Substitutions in a nanobody directed at a Burkholderiaceae UspA domain-containing protein

The starting design was a nanobody that sat with its CDR2 and CDR3 against strands, a helix and adjoining loops of a UspA domain-containing protein from Burkholderiaceae. All structures and outcomes here are a model's predictions, plausible but untested by experiment.

Target sequence: MTVVVLAADGSPSSEAAAARLVTRPLFAPPLVVHVVHVSPALGAAGRQVMPGAELALENKASAARAFDGVGAALGPLATEMHRHWVTGDPAHEIMRLAAELDADAIVVGSKRRGALANAILGSVATTILGKSQVPVVVVNRDEATTGT

Starting nanobody: QVQLVESGGGLVQAGGSLRLSCAVSGRTSSTKVMGWFRQAPGKEREFVAGILVKFNSTYVADSAKGRFTISRDNAKNSVYLQMDSLKPEDTALYYCAARDRPERIIMSLESNYAYWGQGTQVTVSS

Computed backbone of the complex, before any changes:
């Protein structure tokens, strides 16, 4: 049994990371995927005029879209997909969840595009790589999505 | 010393809704994973939905996806199964199950659960 934590931010990069797990199976079945969506700390909402219940619904809808995108990309090859919605610092919450679930690996997507060969490990991926106590798989979108 | 008591079963018309509850008593700190299973007459028991209680993270079987929702009330030691758009094939004895450790679980495997309730009957008439 393999247990992985997969970061899902609703971006094409996170969906490509999910797709890469199934197009090139790196992990032995059965595969349990804990998909984590981290809502940002909402400092910008300090003056927000939107009612608190309406804001909570919007954040829930964003999380649901992120989970649905990853779920579609994983398809039937994941034995189970467990959905985790949390608020806080993404790198910290992802690493905390991985430790508490005794995960074998953390999987994150990266926005590596265009001619900038070393450009874009996002701040979340960079922090996880520097601090994680479990193996980290970084999936670059150009490599994962082209699958050719 | 964990006891699970299901409630909320009954007779309902097709298309209707029911909400099942699983009340946990005893060593409630030992119930980190909760699951719902069901057994129709003459069939093997099958997984319906599960939740990692601390993380409020869920998994729902394909047969129930879009119709059933598992949730927890943090103020109560209870887990709920909201069942909407019920069909006659949902007729079964519904069991609540629990496990004390959340790591490295396959929620759909009944062998992963240590504690079981007695079940509550759900009957969906056509």
């Amino acid at each position: 049994m393999t247990v992985v934590v997969l970061a899902a931010d609703g971006s094409p990069s996170s969906e490509a990371a999910a797709a890469r797990l199934v197009t090139r199976p790196l992990f032995a079945p059965p595969l349990v995927v804990h998909v984590v969506h981290v809502s940002p700390a909402l400092g910008a909402a300090g003056r927000q005029v939107m009612p608190g219940a309406e804001l909570a619904l919007e954040n829930k809808a964003s999380a649901a879209r992120a989970f649905d995108g990853v779920g579609a990309a994983l398809g039937p090859l994941a034995t189970e997909m467990h959905r985790h919605w949390v608020t806080g610092d993404p790198a910290h919450e992802i690493m905390r969840l991985a430790a508490e679930l005794d995960a074998d690996a953390i999987v994150v997507g990266s926005k590596r595009r265009g001619a900038l060969a070393n450009a874009i490990l996002g701040s979340v991926a960079t922090t996880i790589l520097g601090k994680s106590q479990v193996p980290v798989v970084v999936v670059n979108r150009d490599e994962a999505t082209t699958g050719t | 010393q964990v006891q699970l008591v299901e409630s909320g079963g009954g007779l309902v018309q097709a298309g209707g809704s029911l909400r099942l509850s699983c009340a946990v008593s005893g060593r409630t700190s030992s119930t980190k994973v909760m699951g719902w299973f069901r057994q129709a007459p003459g069939k093997e028991r099958e997984f319906v939905a599960g939740i990692l209680v601390k993380f409020n993270s869920t998994y729902v079987a394909d047969s129930a996806k879009g119709r059933f929702t598992i949730s927890r009330d943090n103020a109560k030691n209870s887990v709920y199964l909201q069942m909407d758009s019920l069909k006659p094939e949902d007729t079964a004895l519904y069991y609540c199950a629990a496990r004390d450790r959340p790591e490295r679980i396959i929620m759909s495997l009944e062998s992963n659960y240590a504690y079981w309730g007695q079940g509550t009957q759900v009957t969906v008439s056509s």

Numbering is sequential along each chain, and residues belong to the nanobody unless marked as the target's. In CDR2, Phe55 lay against target His84, Leu97, Glu100 and Leu101, and Lys54 paired with target Glu100. In CDR3, Arg104 formed a salt bridge with target Asp104, Ile106 rested on target Met1, Pro30 and Glu80, and Met107 and Ser108 hydrogen-bonded to that glutamate.

The first variant, p.Glu103Gln with p.Leu109Arg, was predicted to improve binding and became the parent. Gln103 kept the glutamate's contacts with target Leu101 and Asp102 and added a hydrogen bond to the target Glu100 backbone. Arg109 only grazed target Pro30. Removing a negative charge beside acidic residues plausibly helped, although neither substitution was isolated.

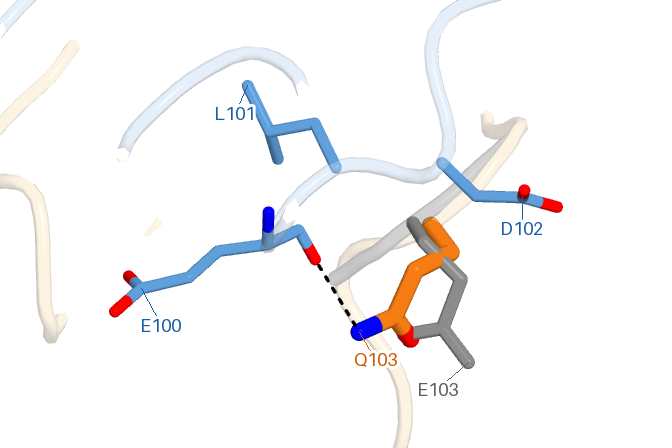
Substitution p.Glu103Gln, with the old side chain gray, the new one orange, and target Glu100, Leu101 and Asp102 blue. These views use one predicted model apiece and draw its polar contacts as dashes; a bond that most other predictions lack is treated as absent in the text.

Combining p.Arg104Lys with p.Ile106Glu was predicted to be severely damaging. The nanobody could not be placed reliably, leaving its new contacts unknown. A carboxylate at position 106 would probably suit neither the nonpolar target Met1 and Pro30 nor the acidic target Glu80.

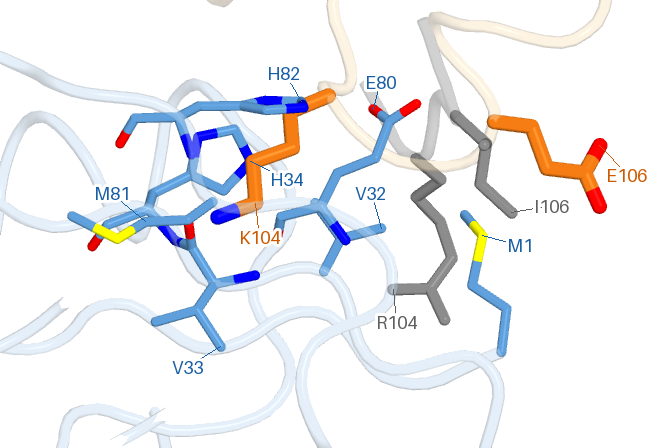
Substitutions p.Arg104Lys and p.Ile106Glu laid onto the parent's pose, with target residues including Met1, Val32, Glu80 and His82.

Pairing p.Arg104Lys with p.Ile106Leu was predicted to be tolerated, without advantage, and the parent was retained. Lys104 preserved the salt bridge to target Asp104, and Leu106 kept most of the isoleucine's packing. This pointed to Glu106 as the likelier cause of the preceding loss.

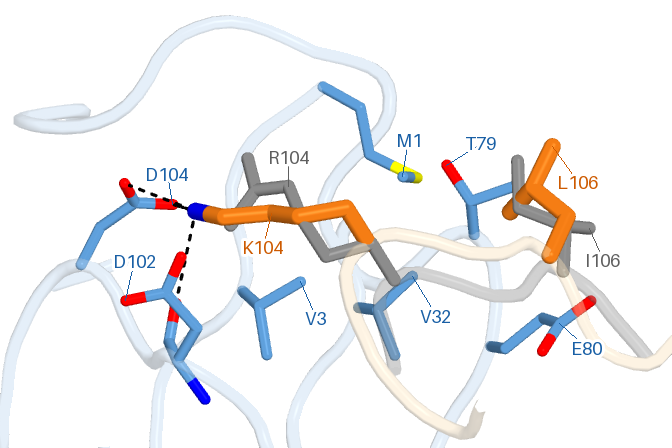
Substitutions p.Arg104Lys and p.Ile106Leu, with target residues including Met1, Glu80, Asp102 and Asp104.

The variant carrying p.Pro102Ala and p.Ser108Thr scored below the parent. Thr108 retained the serine's hydrogen bonding to target Glu80 and added packing, while Ala102, like proline, merely brushed the target helix. Elsewhere, Thr58 and Gln103 lost hydrogen bonds to the target backbone, suggesting that the interface had shifted.

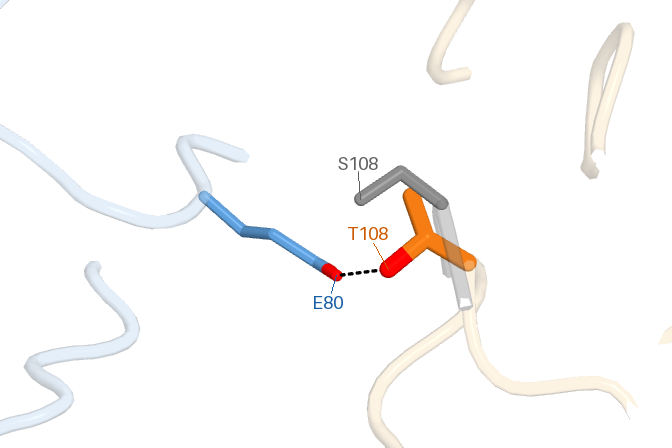
Substitution p.Ser108Thr beside target Glu80.

With p.Gln103Glu and p.Ser111Glu, predicted affinity decreased. Restoring Glu103 removed the hydrogen bond to target Glu100, whereas position 111 made no lasting contact before or after. This fitted a preference for the neutral amide, though either added charge might have been repelled by the acidic site.

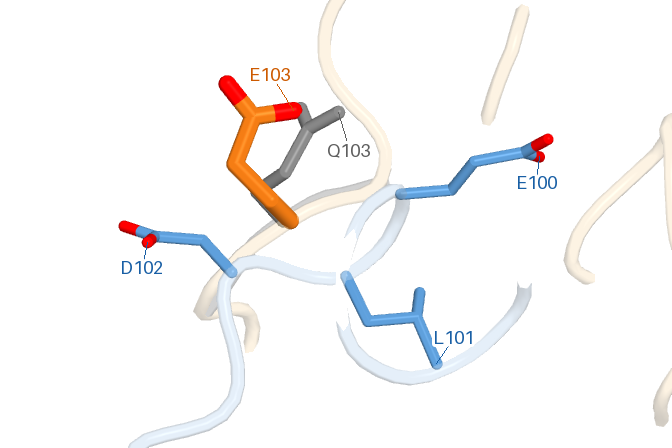
Substitution p.Gln103Glu with target Glu100, Leu101 and Asp102.

Introducing p.Pro102Leu and p.Ala114Asn gave a predicted gain, and both were carried forward. Leu102 packed against target Leu101, which proline had scarcely reached, while position 114 stayed off the interface. The hydrophobic contact was the likelier contributor, apparently outweighing losses that included the backbone hydrogen bond between Thr58 and target Arg83.

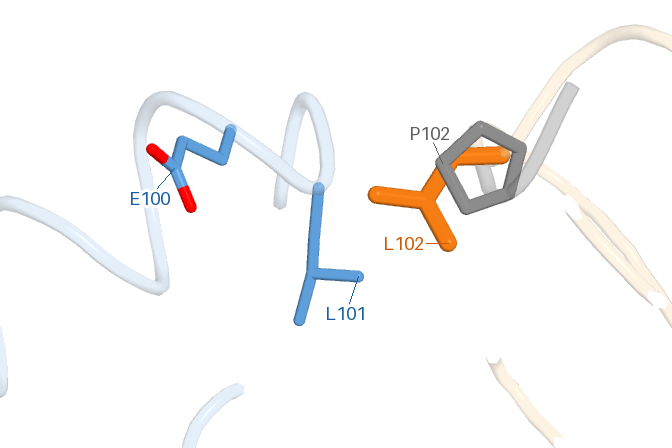
Substitution p.Pro102Leu beside target Glu100 and Leu101.

Together, p.Lys54Arg and p.Gln103Trp were predicted to impair binding greatly. Arg54 kept the salt bridge to target Glu100 but approached the like-charged target Arg96. Trp103 made new hydrogen bonds, yet it, Phe55 and Leu102 no longer packed against target Leu101. Repulsion, the bulky indole or both could have been responsible.

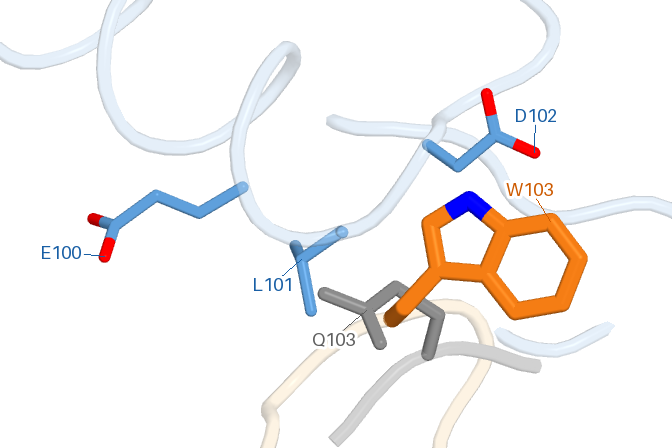
Substitution p.Gln103Trp with target Glu100, Leu101 and Asp102.

When p.Lys54Arg was joined by p.Met107Phe, the predicted loss was also large. Phe107 reproduced the methionine's contacts with target Glu80 and His82, while Arg54 again neared target Arg96 and Phe55 left target Leu101. Suspicion fell on the shared arginine, although it was never tested alone.

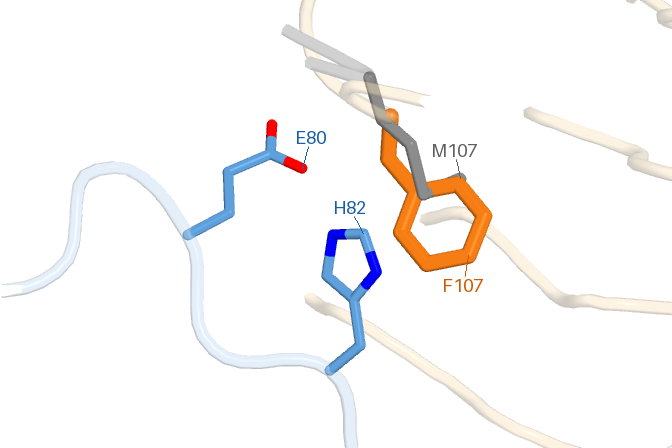
Substitution p.Met107Phe beside target Glu80 and His82.

On its own, p.Arg104Lys scored about level with the parent and was not adopted. Lysine gave up the hydrogen bonds to the backbone of target Met1 and Asp102 but still paired with target Asp104, suggesting that charge mattered most. Phe55 lost target Leu101 here too, so that contact seemed dispensable.

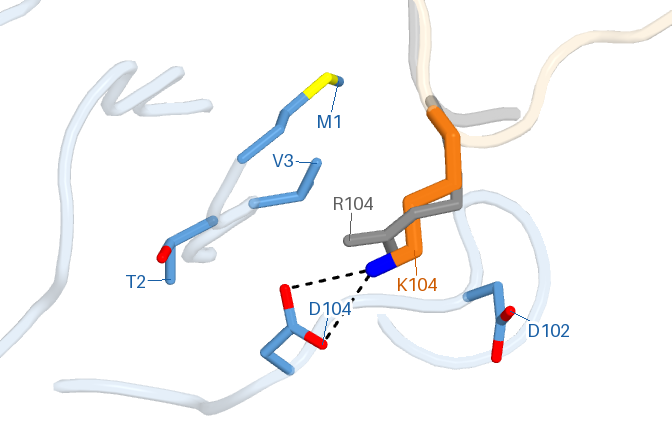
Substitution p.Arg104Lys with target Met1, Thr2, Val3, Asp102 and Asp104.

A variant with p.Ile106Asn and p.Asn114Arg scored far below the parent. Asn106 exchanged the isoleucine's packing on target Met1, Pro30, Thr79 and Glu80 for contact with target Val32 and a hydrogen bond to target His82. Phe55 also lost target His84 and Leu101. As Arg114 made no stable contact, the loss of hydrophobic packing at 106 was the more probable cause.

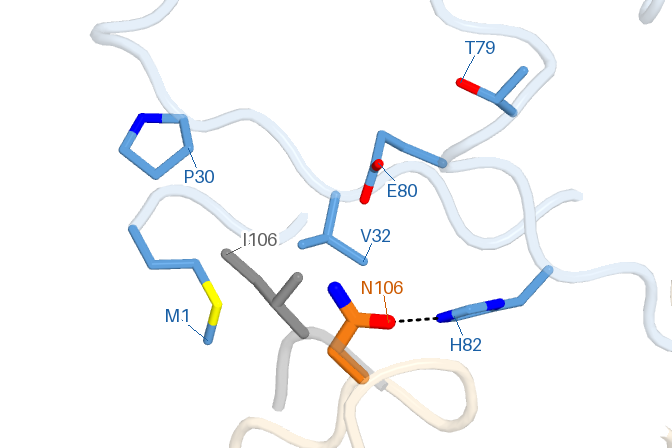
Substitution p.Ile106Asn with target Met1, Pro30, Val32, Thr79, Glu80 and His82.

The combination of p.Leu102Met and p.Gln103Arg was predicted to be damaging. Met102 lay against target Glu100 instead of Leu101, and Arg103 lacked the glutamine's hydrogen bond to the target backbone. A positive charge near acidic residues apparently did not compensate.

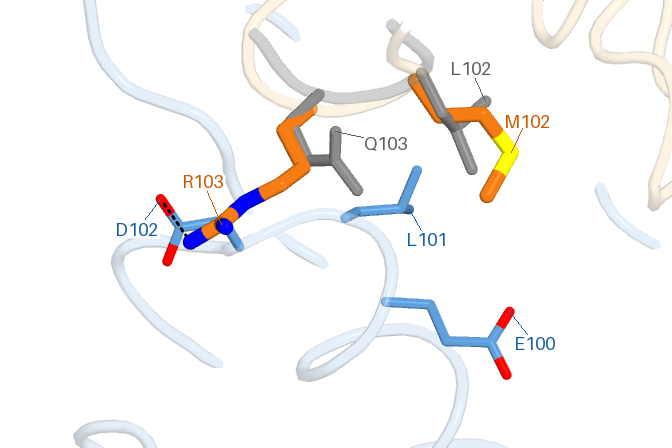
Substitutions p.Gln103Arg and p.Leu102Met with target Glu100, Leu101 and Asp102.

After p.Ser29Phe and p.Arg109Asp, predicted affinity was essentially unchanged, and the parent stood. Position 29 in CDR1 remained outside the interface, and Asp109 lost only a glancing contact with target Pro30. Tolerance of this charge reversal suggested that the first gain owed more to Gln103.

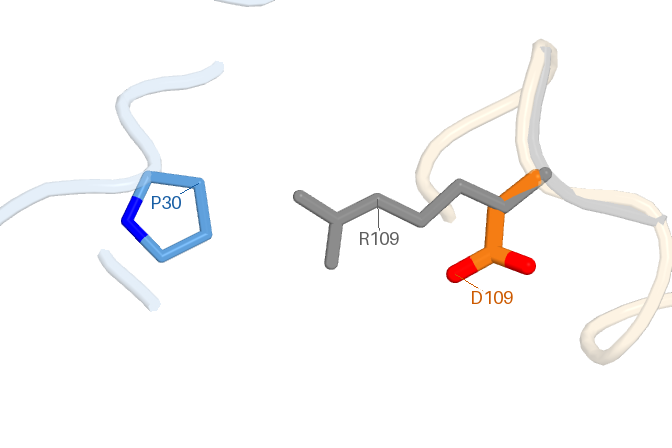
Substitution p.Arg109Asp with target Pro30.

The single substitution p.Leu52Phe was predicted to be advantageous and entered the parent. Where leucine had only skimmed target His34 and His84, phenylalanine packed against both and against target His82. The broad aromatic ring probably covered this histidine cluster more fully.

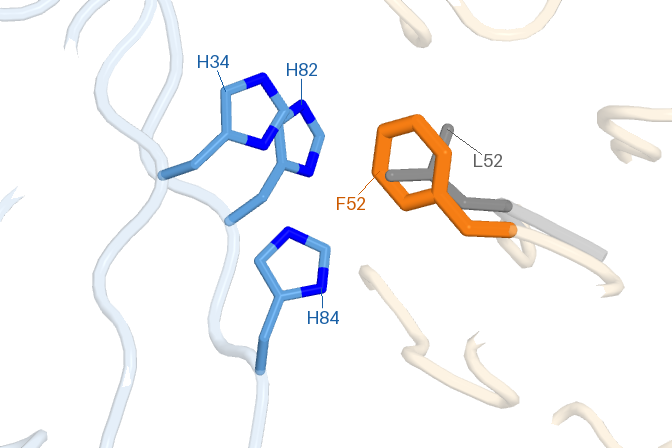
Substitution p.Leu52Phe beside target His34, His82 and His84.

Next, p.Ile106Phe was predicted to be neutral and was not kept. Phe106 preserved the isoleucine's contacts and also reached target Val32, so the patch seemed to accept a larger hydrophobic group without rewarding it.

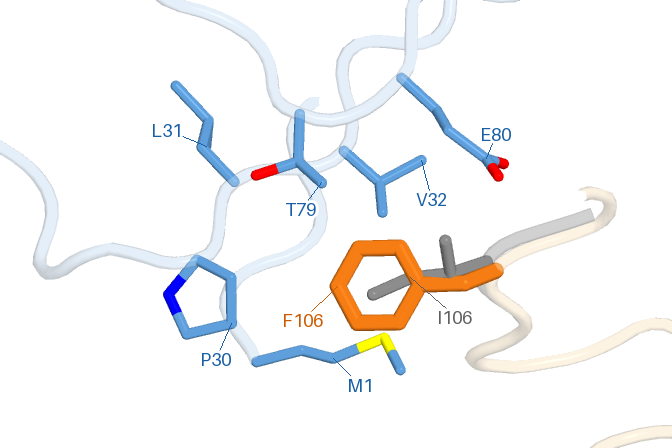
Substitution p.Ile106Phe with target Met1, Pro30, Leu31, Val32, Thr79 and Glu80.

With p.Phe52Thr and p.Arg104His, predicted affinity decreased sharply. No dependable pose emerged, so contacts could not explain the result. Threonine was presumably too small to span the target histidines, and histidine, short and mostly uncharged, a poor partner for target Asp104, but the two effects could not be separated.

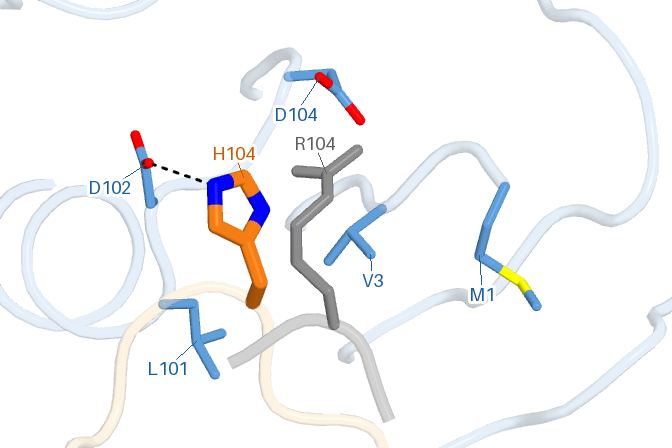
Substitution p.Arg104His with target Met1, Val3, Leu101, Asp102 and Asp104.

The best design carried p.Leu52Phe, p.Pro102Leu, p.Glu103Gln, p.Leu109Arg and p.Ala114Asn. It scored far above the start, and its interface was predicted with confidence.

Final nanobody: QVQLVESGGGLVQAGGSLRLSCAVSGRTSSTKVMGWFRQAPGKEREFVAGIFVKFNSTYVADSAKGRFTISRDNAKNSVYLQMDSLKPEDTALYYCAARDRLQRIIMSRESNYNYWGQGTQVTVSS

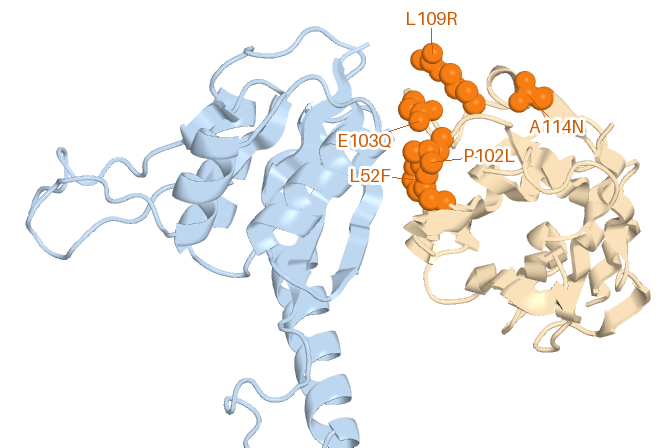
The final complex, with the target pale blue, the nanobody pale orange and side chains that differ from the start as orange spheres.

Against this target, the predictions favored aromatic Phe52 and Phe55 over the target's histidines and neighboring helix, leucine at 102 against target Leu101, and a neutral amide at 103 bonded to the target Glu100 backbone. They also favored arginine or lysine at 104 opposite target Asp104, and a hydrophobic residue at 106, where isoleucine, leucine and phenylalanine all served. Lys54 paired with target Glu100, Ser57 bonded to target His84, and Tyr59, Met107 and Ser108 around target Glu80 and His82 completed the interface, while positions 29 and 109 appeared permissive. The choices to avoid, all inferred from paired substitutions, were chiefly polar or acidic residues at 106, charged or bulky residues at 103, arginine at 54, and giving up the ring at 52 together with the charge at 104.